# Reading an antibody interface with Crl, substitution by substitution

Our target is the sigma factor-binding protein Crl from Plesiomonas shigelloides: MLVLGQPRSKLIRKLTALGPYLRESQCLEQQFFFDCLAVCANPRLPTEKREFWGWWLELQADADRQALTYQYRFGFYDKNGDWLEKPLPDKTIADEVHNTLRVFYPRLRQLLHSLEIELQPAPGVCGIDLNTAA

Our starting binder is an antibody Fv: VH: QVQLKESGPGLVAPSQSLSITCTVSGFSLTEYSVNWIRQPPGKGLEWLGMILPSGSTEYNSALKSRLSITKDNSKSQVFLKMNSLQTDDTARYYCARQGDFFKPNYSLDYWGQGTLVTVSA VL: DIQMTQTTSSLSASLGDRVTISCRASHDINNFVNWYQQKPDGTLKLLIYYTSKLQSGVPSRFSGSGSGTDYSLTISNLEQEDVATYFCQQSLNVLTTFGGGTKLEIK

Predicted starting complex, target first:
């Protein structure tokens, strides 16, 4: 199975090495899903009850552009792991959540460029400037 | 307290295989990646590869055909195997923990003391 | 591959001096530079990560700076215990690479 000229299993392995964010069980043949549990909402809770502010990011193959296009959202993961798209609650949490994505993005882009794959925003993506250093 | 310690054979003949064990304490191999680095005498540091919490591995592309990294999470041990040794594989071999994945600095925050491996007839 | 170059292989300075060790990357590495100290006995410690962030337990006389392809480690107020070899590392790539090292000696 090839994705933009790369064996899919190789691409999965490489994407996994970028950090703990790839969710292999949520990936499709031509689509790769990441999430980040960036800030624990209440670290005093037992591990199984903890909730997190964070993000998800999805890559979709676009063979015409020889690119993976990205889309992402910021929000909240509840104790069951379920996503809620919520505004980040304050500047401190927002800065920390945004910084995790800003640090992840250059590594993702560098990896994909080394495989001759472009990384481009999906149509309509609007968010933070991912080219600003964290 | 976080510690890593390498245990290896010391002296190995050319064309044979190297096996080194990294025993870790103070952290879980299910939460942190471990990297292997070597340093030939009087030379710099060369990254060999890593094993992630998932058990997935990455290797230095120049050495990939000769390297195997495995682990046993329950024994807190990481294993390096290198085949087809030559005299220029003589080096001090280190294992090191990769810093917090969740705070993406990708640094090597704790190192073992290293073990010298000499490849000589 | 991303190459890291430390053009100064050896450096000699006096106690109390301020010393700057340079490191250059072959490509822009987006501040993914870490600095390590190797003592004469071979032990290695992380000093600075992500260009300028001080590792826990490292004295504040160590600092890092830079951007793009040019990075540096600065040691202020040199002490005898700072006799070591200092390595930079790029961690932008999973295939991480190190500079050749700069050996620091005290006169």
């Amino acid at each position: 199975m090839l994705v933009l000229g790369q064996p899919r299993s190789k691409l999965i392995r490489k994407l996994t090495a970028l950090g703990p964010y790839l969710r292999e069980s949520q990936c499709l043949e031509q689509q790769f899903f990441f999430d980040c549990l960036a800030v624990c909402a209440n670290p005093r809770l037992p591990t199984e009850k903890r909730e997190f502010w964070g993000w998800w990011l999805e890559l979709q193959a676009d063979a015409d552009r020889q690119a993976l296009t990205y889309q992402y959202r910021f929000g909240f993961y509840d104790k069951n792991g379920d996503w809620l798209e919520k505004p980040l609650p304050d500047k401190t949490i927002a800065d920390e959540v945004h910084n995790t994505l800003r640090v992840f993005y250059p590594r993702l882009r560098q990896l994909l460029h080394s495989l001759e794959i472009e990384l481009q925003p999906a149509p309509g993506v609007c968010g933070i400037d991912l080219n600003t250093a964290a | 307290q976080v510690q890593l310690k390498e245990s290896g054979p010391g002296l190995v003949a050319p064309s044979q295989s190297l096996s080194i064990t990294c025993t870790v304490s103070g952290f879980s191999l299910t939460e942190y990646s471990v990297n292997w680095i070597r340093q030939p005498p009087g030379k710099g540091l060369e990254w060999l590869g890593m094993i992630l919490p998932s058990g997935s591995t990455e290797y230095n592309s120049a050495l990939k055909s000769r390297l195997s990294i495995t682990k046993d999470n329950s024994k807190s041990q990481v294993f390096l195997k290198m085949n087809s040794l030559q005299t220029d594989d003589t080096a001090r071999y280190y294992c090191a923990r990769q810093g917090d994945f969740f705070k993406p600095n990708y640094s090597l925050d704790y190192w073992g003391q290293g073990t010298l491996v000499t490849v000589s007839a | 591959d991303i190459q890291m170059t430390q053009t100064t292989s050896s450096l000699s300075a006096s106690l109390g001096d301020r010393v700057t060790i340079s490191c250059r990357a072959s490509h822009d590495i987006n501040n993914f530079v870490n600095w390590y100290q190797q003592k004469p006995d071979g032990t290695l410690k992380l000093l600075i990560y992500y260009t300028s962030k001080l590792q826990s337990g490292v004295p504040s006389r160590f600092s890092g700076s830079g951007s793009g392809t040019d990075y540096s480690l600065t040691i202020s107020n040199l002490e005898q215990e700072d006799v070591a070899t200092y390595f930079c590392q790029q961690s932008l790539n999973v295939l991480t690479t190190f500079g050749g090292g700069t050996k620091l000696e005290i006169k």

The site includes Crl's helical stretches at Arg13 to Leu18 and Asn99 to Gln110, plus the loop around Pro20. Broadly, the heavy chain meets the first stretch and the loop, while both chains meet the second. Numbering is sequential along each chain. Nothing here is measured: every structure and outcome is a computed prediction.

## Heavy-chain Y106F

We begin in CDR-H3, where Tyr106 hydrogen-bonds to the backbone of Crl's Leu18 and rests against Val103 and Arg107. Y106F is predicted to be strongly detrimental to binding. The model cannot place the variant reliably. Phenylalanine lacks the hydroxyl, which may matter in this version of the loop.

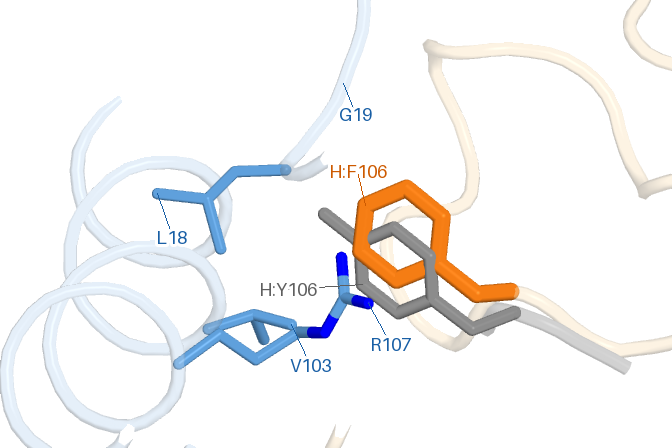
Heavy-chain Y106F near Crl's Leu18, Val103 and Arg107, with the old side chain gray, the new one orange and target residues blue. Dashes in these pictures mark polar contacts in a single prediction; only those that persist from model to model count as bonds in the text.

## Heavy-chain Y106E

Now the same tyrosine, bridging Crl's Leu18 and Arg107, becomes glutamate. Built from the starting design, this variant is predicted to be a far weaker binder. Its position is uncertain. Glutamate could pair with arginine, but probably cannot replace the ring's packing.

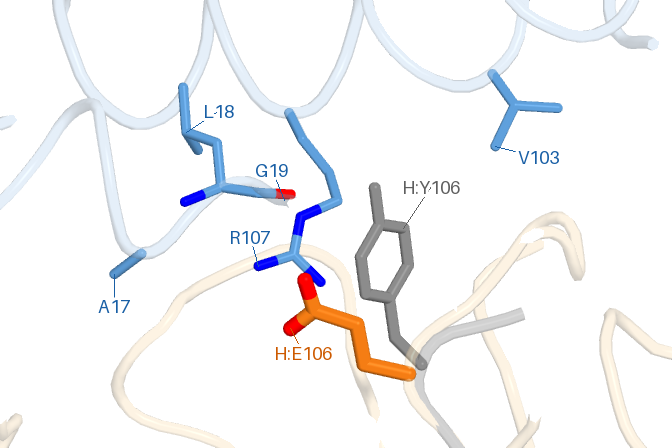
Heavy-chain Y106E, overlaid on the earlier pose, near Crl's Leu18, Val103 and Arg107.

## Heavy-chain L52I and light-chain F32Y+S91G

Heavy-chain Leu52 touches Crl's Thr16. Light-chain Phe32 covers Crl's Val103, Pro106 and Arg107, and light-chain Ser91 makes a backbone hydrogen bond to that arginine. Per the model, the combination probably lowers affinity sharply. No dependable complex emerges, and we cannot single out a culprit.

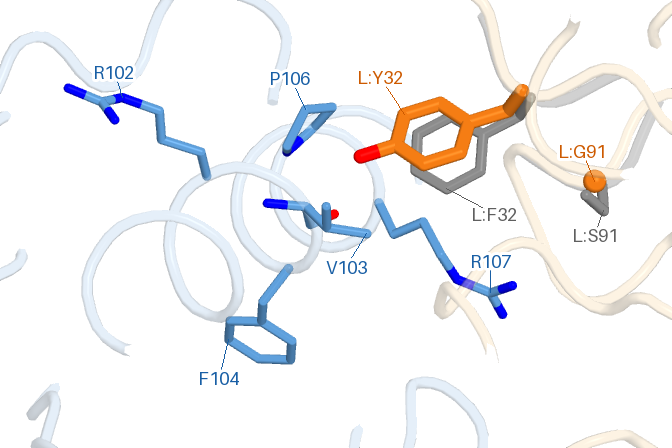
Light-chain F32Y+S91G, overlaid on the earlier pose, near Crl's Val103, Pro106 and Arg107.

## Heavy-chain F101R

Phe101, in CDR-H3, lies against Crl's Pro20. Relative to the starting design, F101R makes a much poorer predicted binder. The docking becomes unreliable. Aromatic rings stack well on proline, and a flexible, charged arginine is presumably a poor stand-in.

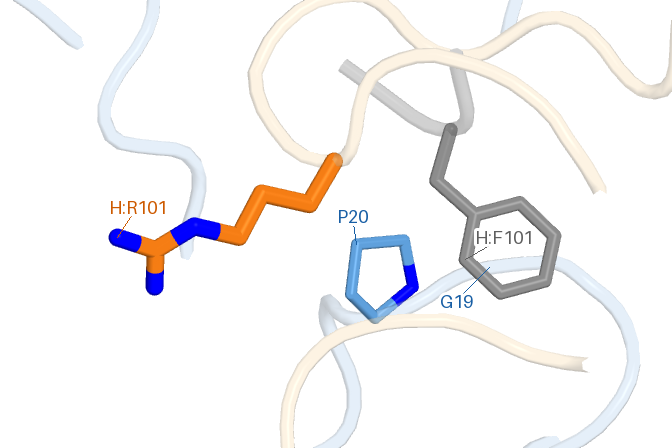
Heavy-chain F101R beside Crl's Gly19 and Pro20.

## Light-chain V94W

Val94, in CDR-L3, touches Crl's Ala17. If the binder takes on V94W, its modelled engagement will likely be severely impaired. No trustworthy arrangement appears; tryptophan may simply be too large here.

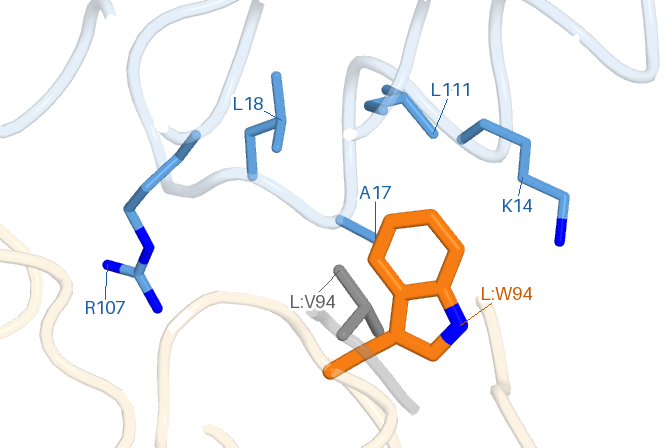
Light-chain V94W near Crl's Lys14, Ala17 and Leu18.

## Light-chain N30F

Asn30, in CDR-L1, sits against Crl's Pro106. In predicted binding, the N30F variant is greatly impaired. The model cannot settle on a placement, so the contacts offer no explanation. A neighboring proline is apparently no guarantee that a ring will help.

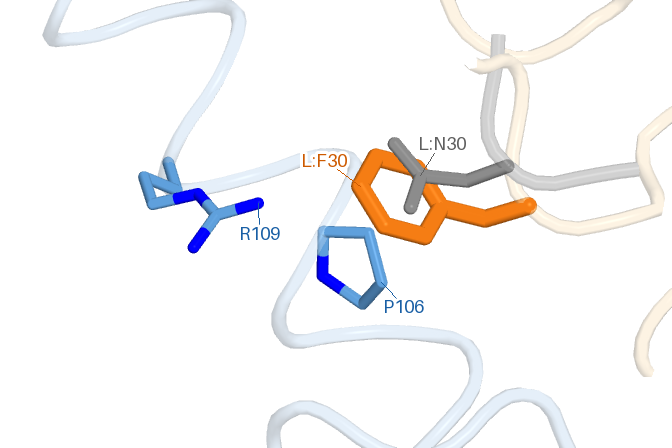
Light-chain N30F near Crl's Pro106 and Arg109.

## Light-chain N93A

Asn93, in CDR-L3, has no consistent contact with Crl. N93A is predicted to be beneficial for binding, and we carry it forward. Alanine only grazes Crl's Arg107 and Gln110, while heavy-chain Leu52 gains contact with Crl's Ala17. Perhaps a smaller side chain lets the antibody settle more snugly.

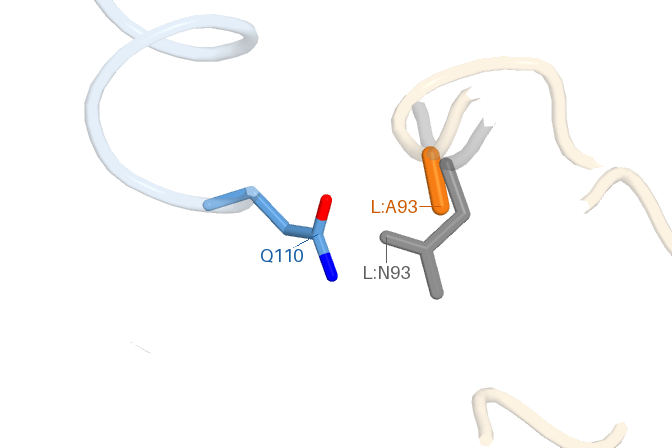
Light-chain N93A near Crl's Gln110.

## Heavy-chain P104G+Y106F and light-chain A93S

Heavy-chain Pro104 touches Crl's Val103, heavy-chain Tyr106 contacts Crl's Leu18 backbone and Arg107, and light-chain Ala93 skims Crl's Arg107 and Gln110. Built from the best design so far, this variant is the stronger predicted binder, and all three substitutions stay.

Gly104 hardly reaches Val103, Phe106 lies against Val103 and Arg107, and Ser93 keeps alanine's light touch. Heavy-chain Phe102 also gains Crl's Pro20. Remember that Y106F alone fared very badly. Glycine may let the loop reposition the ring, but no substitution can claim the credit individually.

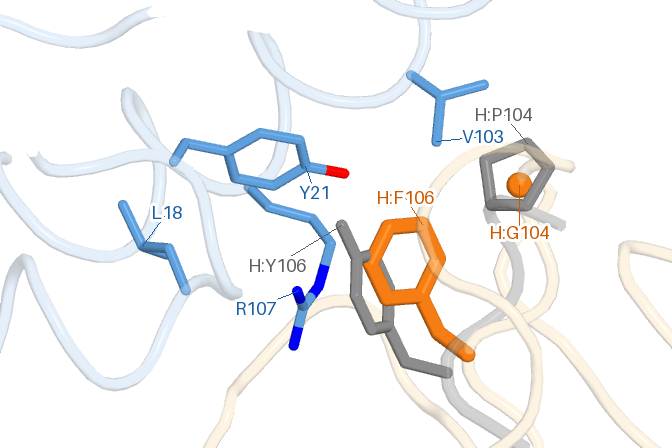
Heavy-chain P104G+Y106F near Crl's Leu18, Tyr21, Val103 and Arg107.

## Heavy-chain M50L

Met50, in CDR-H2, rests on Crl's Ala17. Per the model, M50L probably lowers affinity. Leucine makes no lasting target contact, and heavy-chain Phe101 loses a backbone hydrogen bond to Crl's Tyr21. Methionine's longer, unbranched chain seems to supply the reach.

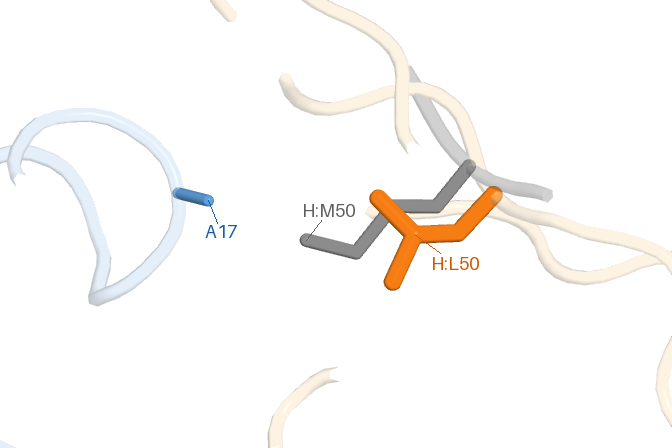
Heavy-chain M50L near Crl's Ala17.

## Heavy-chain G104I

Gly104 only brushes Crl's Val103. Relative to the best design so far, G104I makes a better predicted binder, so we keep it. Isoleucine nestles against Crl's Asn99 and Val103, and light-chain Tyr50 also gains Val103. The added hydrophobic packing plausibly outweighs the accompanying loss of heavy-chain Phe101's hydrogen bond to Crl's Tyr21.

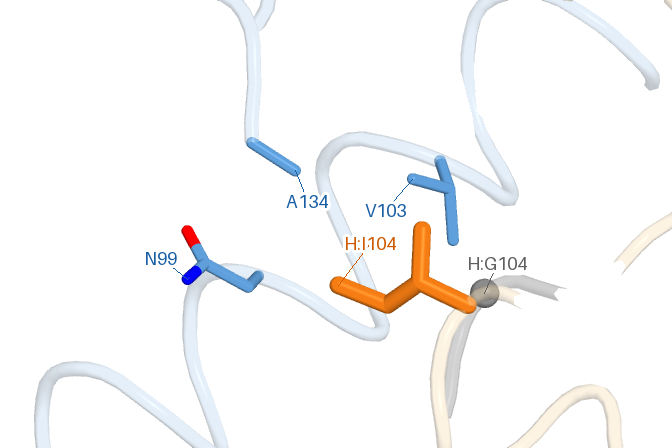
Heavy-chain G104I near Crl's Asn99, Val103 and Ala134.

## Light-chain S91R

Back in CDR-L3, Ser91 has its backbone hydrogen bond to Crl's Arg107. If the binder takes on S91R, its predicted engagement is badly impaired. The bond survives, but like charges now sit close together. Heavy-chain Phe102 loses Crl's Pro20 and Cys36, and light-chain Val94 loses Crl's Leu18. Both bulk and repulsion could contribute.

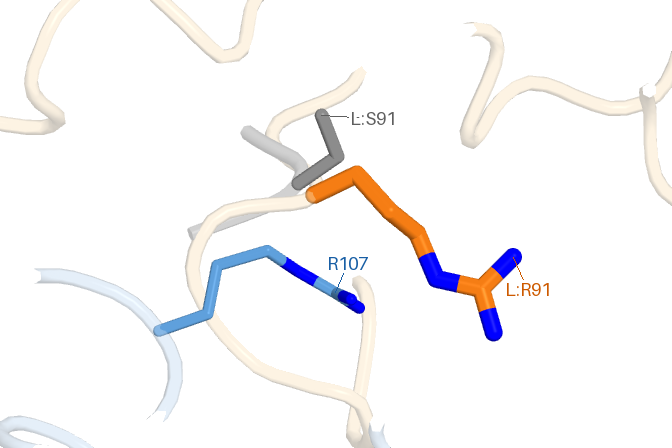
Light-chain S91R beside Crl's Arg107.

## Light-chain S91I

This trial gives the same serine, bonded to Crl's Arg107, an uncharged replacement. In modelled binding, the S91I variant is greatly impaired. Again the backbone bond persists while other contacts go: heavy-chain Phe101 with Crl's Leu18, and light-chain Tyr50 with Crl's Val103. Charge cannot explain both results, so size is the likelier shared problem.

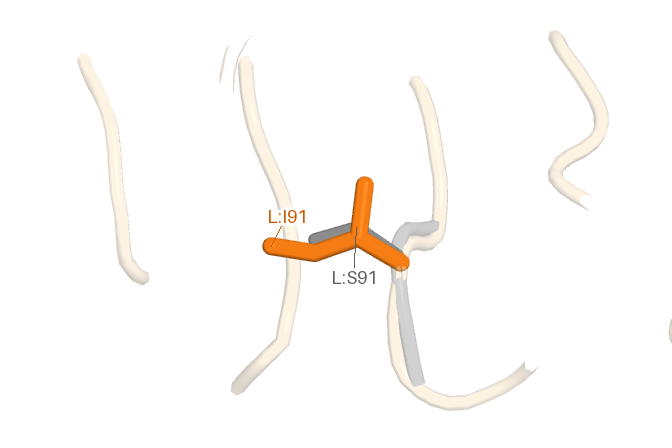
Light-chain S91I, with no target residue close enough to be drawn.

## Heavy-chain E58Q

Glu58, in CDR-H2, forms salt bridges with Crl's Arg13 and Lys14 and touches Ala17. E58Q is predicted to be highly detrimental to binding. The complex is no longer modelled with confidence. Glutamine keeps the shape and drops the charge, which suggests that the salt bridges anchor this edge.

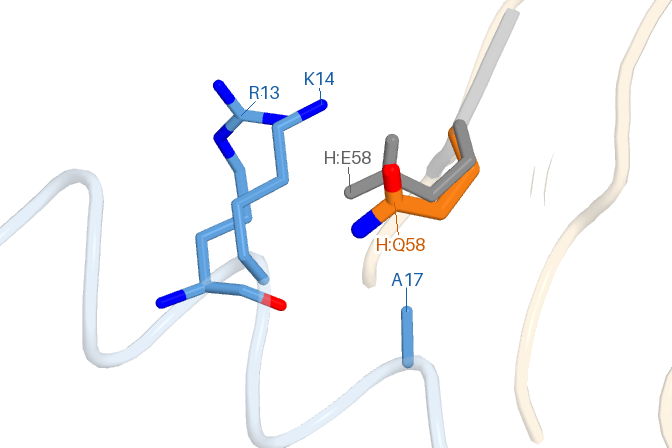
Heavy-chain E58Q, overlaid on the earlier pose, near Crl's Arg13, Lys14 and Ala17.

## Light-chain S93Y

Ser93 makes glancing contact with Crl's Arg107 and Gln110. Built from the best design so far, S93Y is predicted to be a far weaker binder. Its docking is uncertain. Since alanine and serine both appear in improved designs, there is probably little room for a ring.

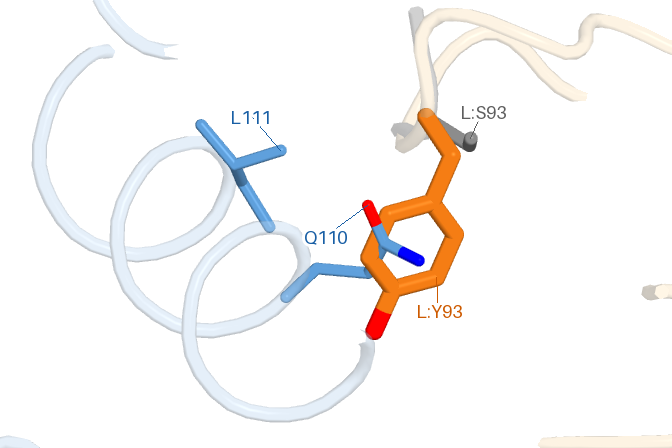
Light-chain S93Y, overlaid on the earlier pose, near Crl's Gln110 and Leu111.

## Heavy-chain M50I+F106W and light-chain S93L

Heavy-chain Met50 touches Crl's Ala17, heavy-chain Phe106 meets Crl's Val103 and Arg107, and light-chain Ser93 skims Crl's Arg107 and Gln110. Per the model, these substitutions together probably cut affinity steeply. No reliable structure results. Lost reach at 50 or added bulk at 106 or 93 could each be responsible.

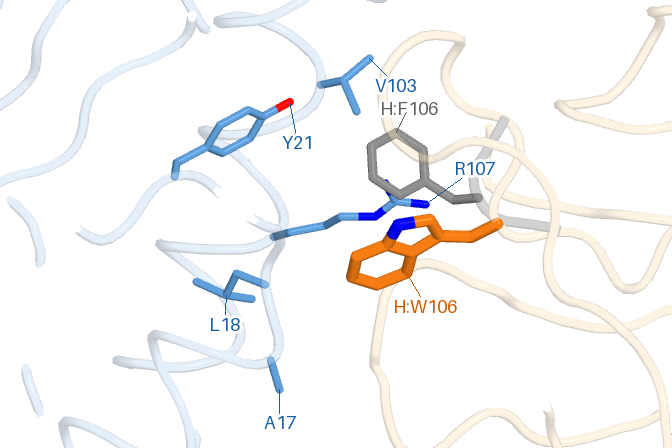
Heavy-chain F106W near Crl's Leu18, Tyr21, Val103 and Arg107.

## Light-chain L92F

Leu92, in CDR-L3, lies across Crl's Pro106, Arg107 and Gln110. Relative to the best design so far, L92F makes a much poorer predicted binder. Yet phenylalanine keeps those neighbors and adds a backbone hydrogen bond to Arg107. The contacts do not explain this result.

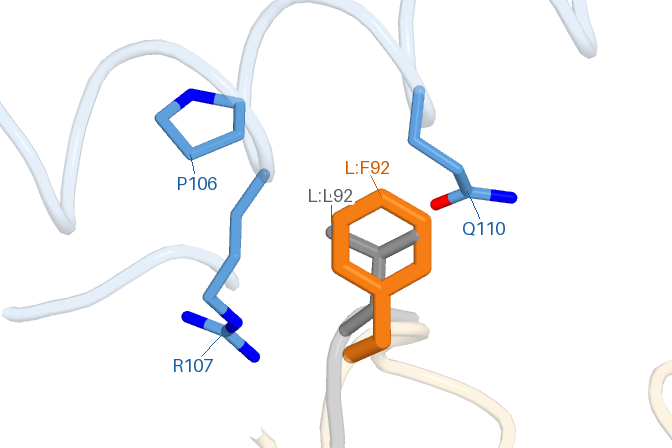
Light-chain L92F beside Crl's Pro106, Arg107 and Gln110.

## What Crl asks of a binder

The best design overall carries heavy-chain P104I+Y106F and light-chain N93S. It has a confidently modelled interface and is predicted to bind far better than the start.

Here is its sequence: VH: QVQLKESGPGLVAPSQSLSITCTVSGFSLTEYSVNWIRQPPGKGLEWLGMILPSGSTEYNSALKSRLSITKDNSKSQVFLKMNSLQTDDTARYYCARQGDFFKINFSLDYWGQGTLVTVSA VL: DIQMTQTTSSLSASLGDRVTISCRASHDINNFVNWYQQKPDGTLKLLIYYTSKLQSGVPSRFSGSGSGTDYSLTISNLEQEDVATYFCQQSLSVLTTFGGGTKLEIK

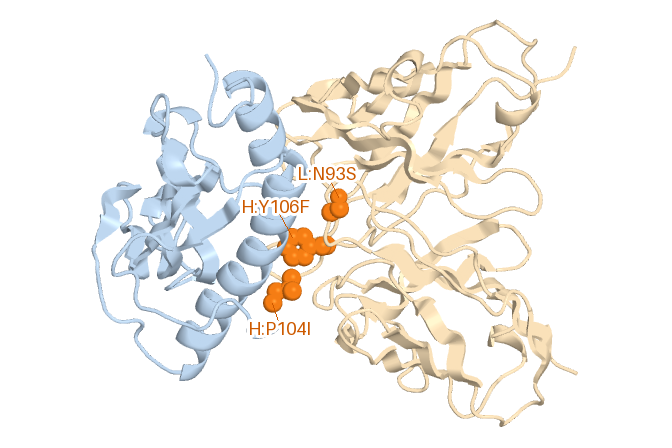
The whole final complex, with Crl pale blue, the binder pale orange and side chains that differ from the start as orange spheres.

On the heavy chain, the predictions favor a negative charge at 58 facing Crl's Arg13 and Lys14, methionine at 50 reaching Ala17, and aromatic rings at 101 and 102 around Pro20. They favor hydrophobic cover for Crl's Val103 from heavy-chain Ile104 and Phe106, although phenylalanine at 106 succeeds only alongside other changes.

On the light chain, Phe32 and Leu92 cover Crl's Pro106 and Arg107, while Ser91 hydrogen-bonds to that arginine through its backbone. The predictions favor small side chains at 91 and 93, and keeping Asn30, Leu92 and Val94 over large aromatic replacements.

So avoid neutralizing heavy-chain Glu58, putting charge in place of the CDR-H3 rings, or crowding CDR-L3. The one place where added bulk on its own is predicted to help is heavy-chain 104, against Crl's Asn99 and Val103.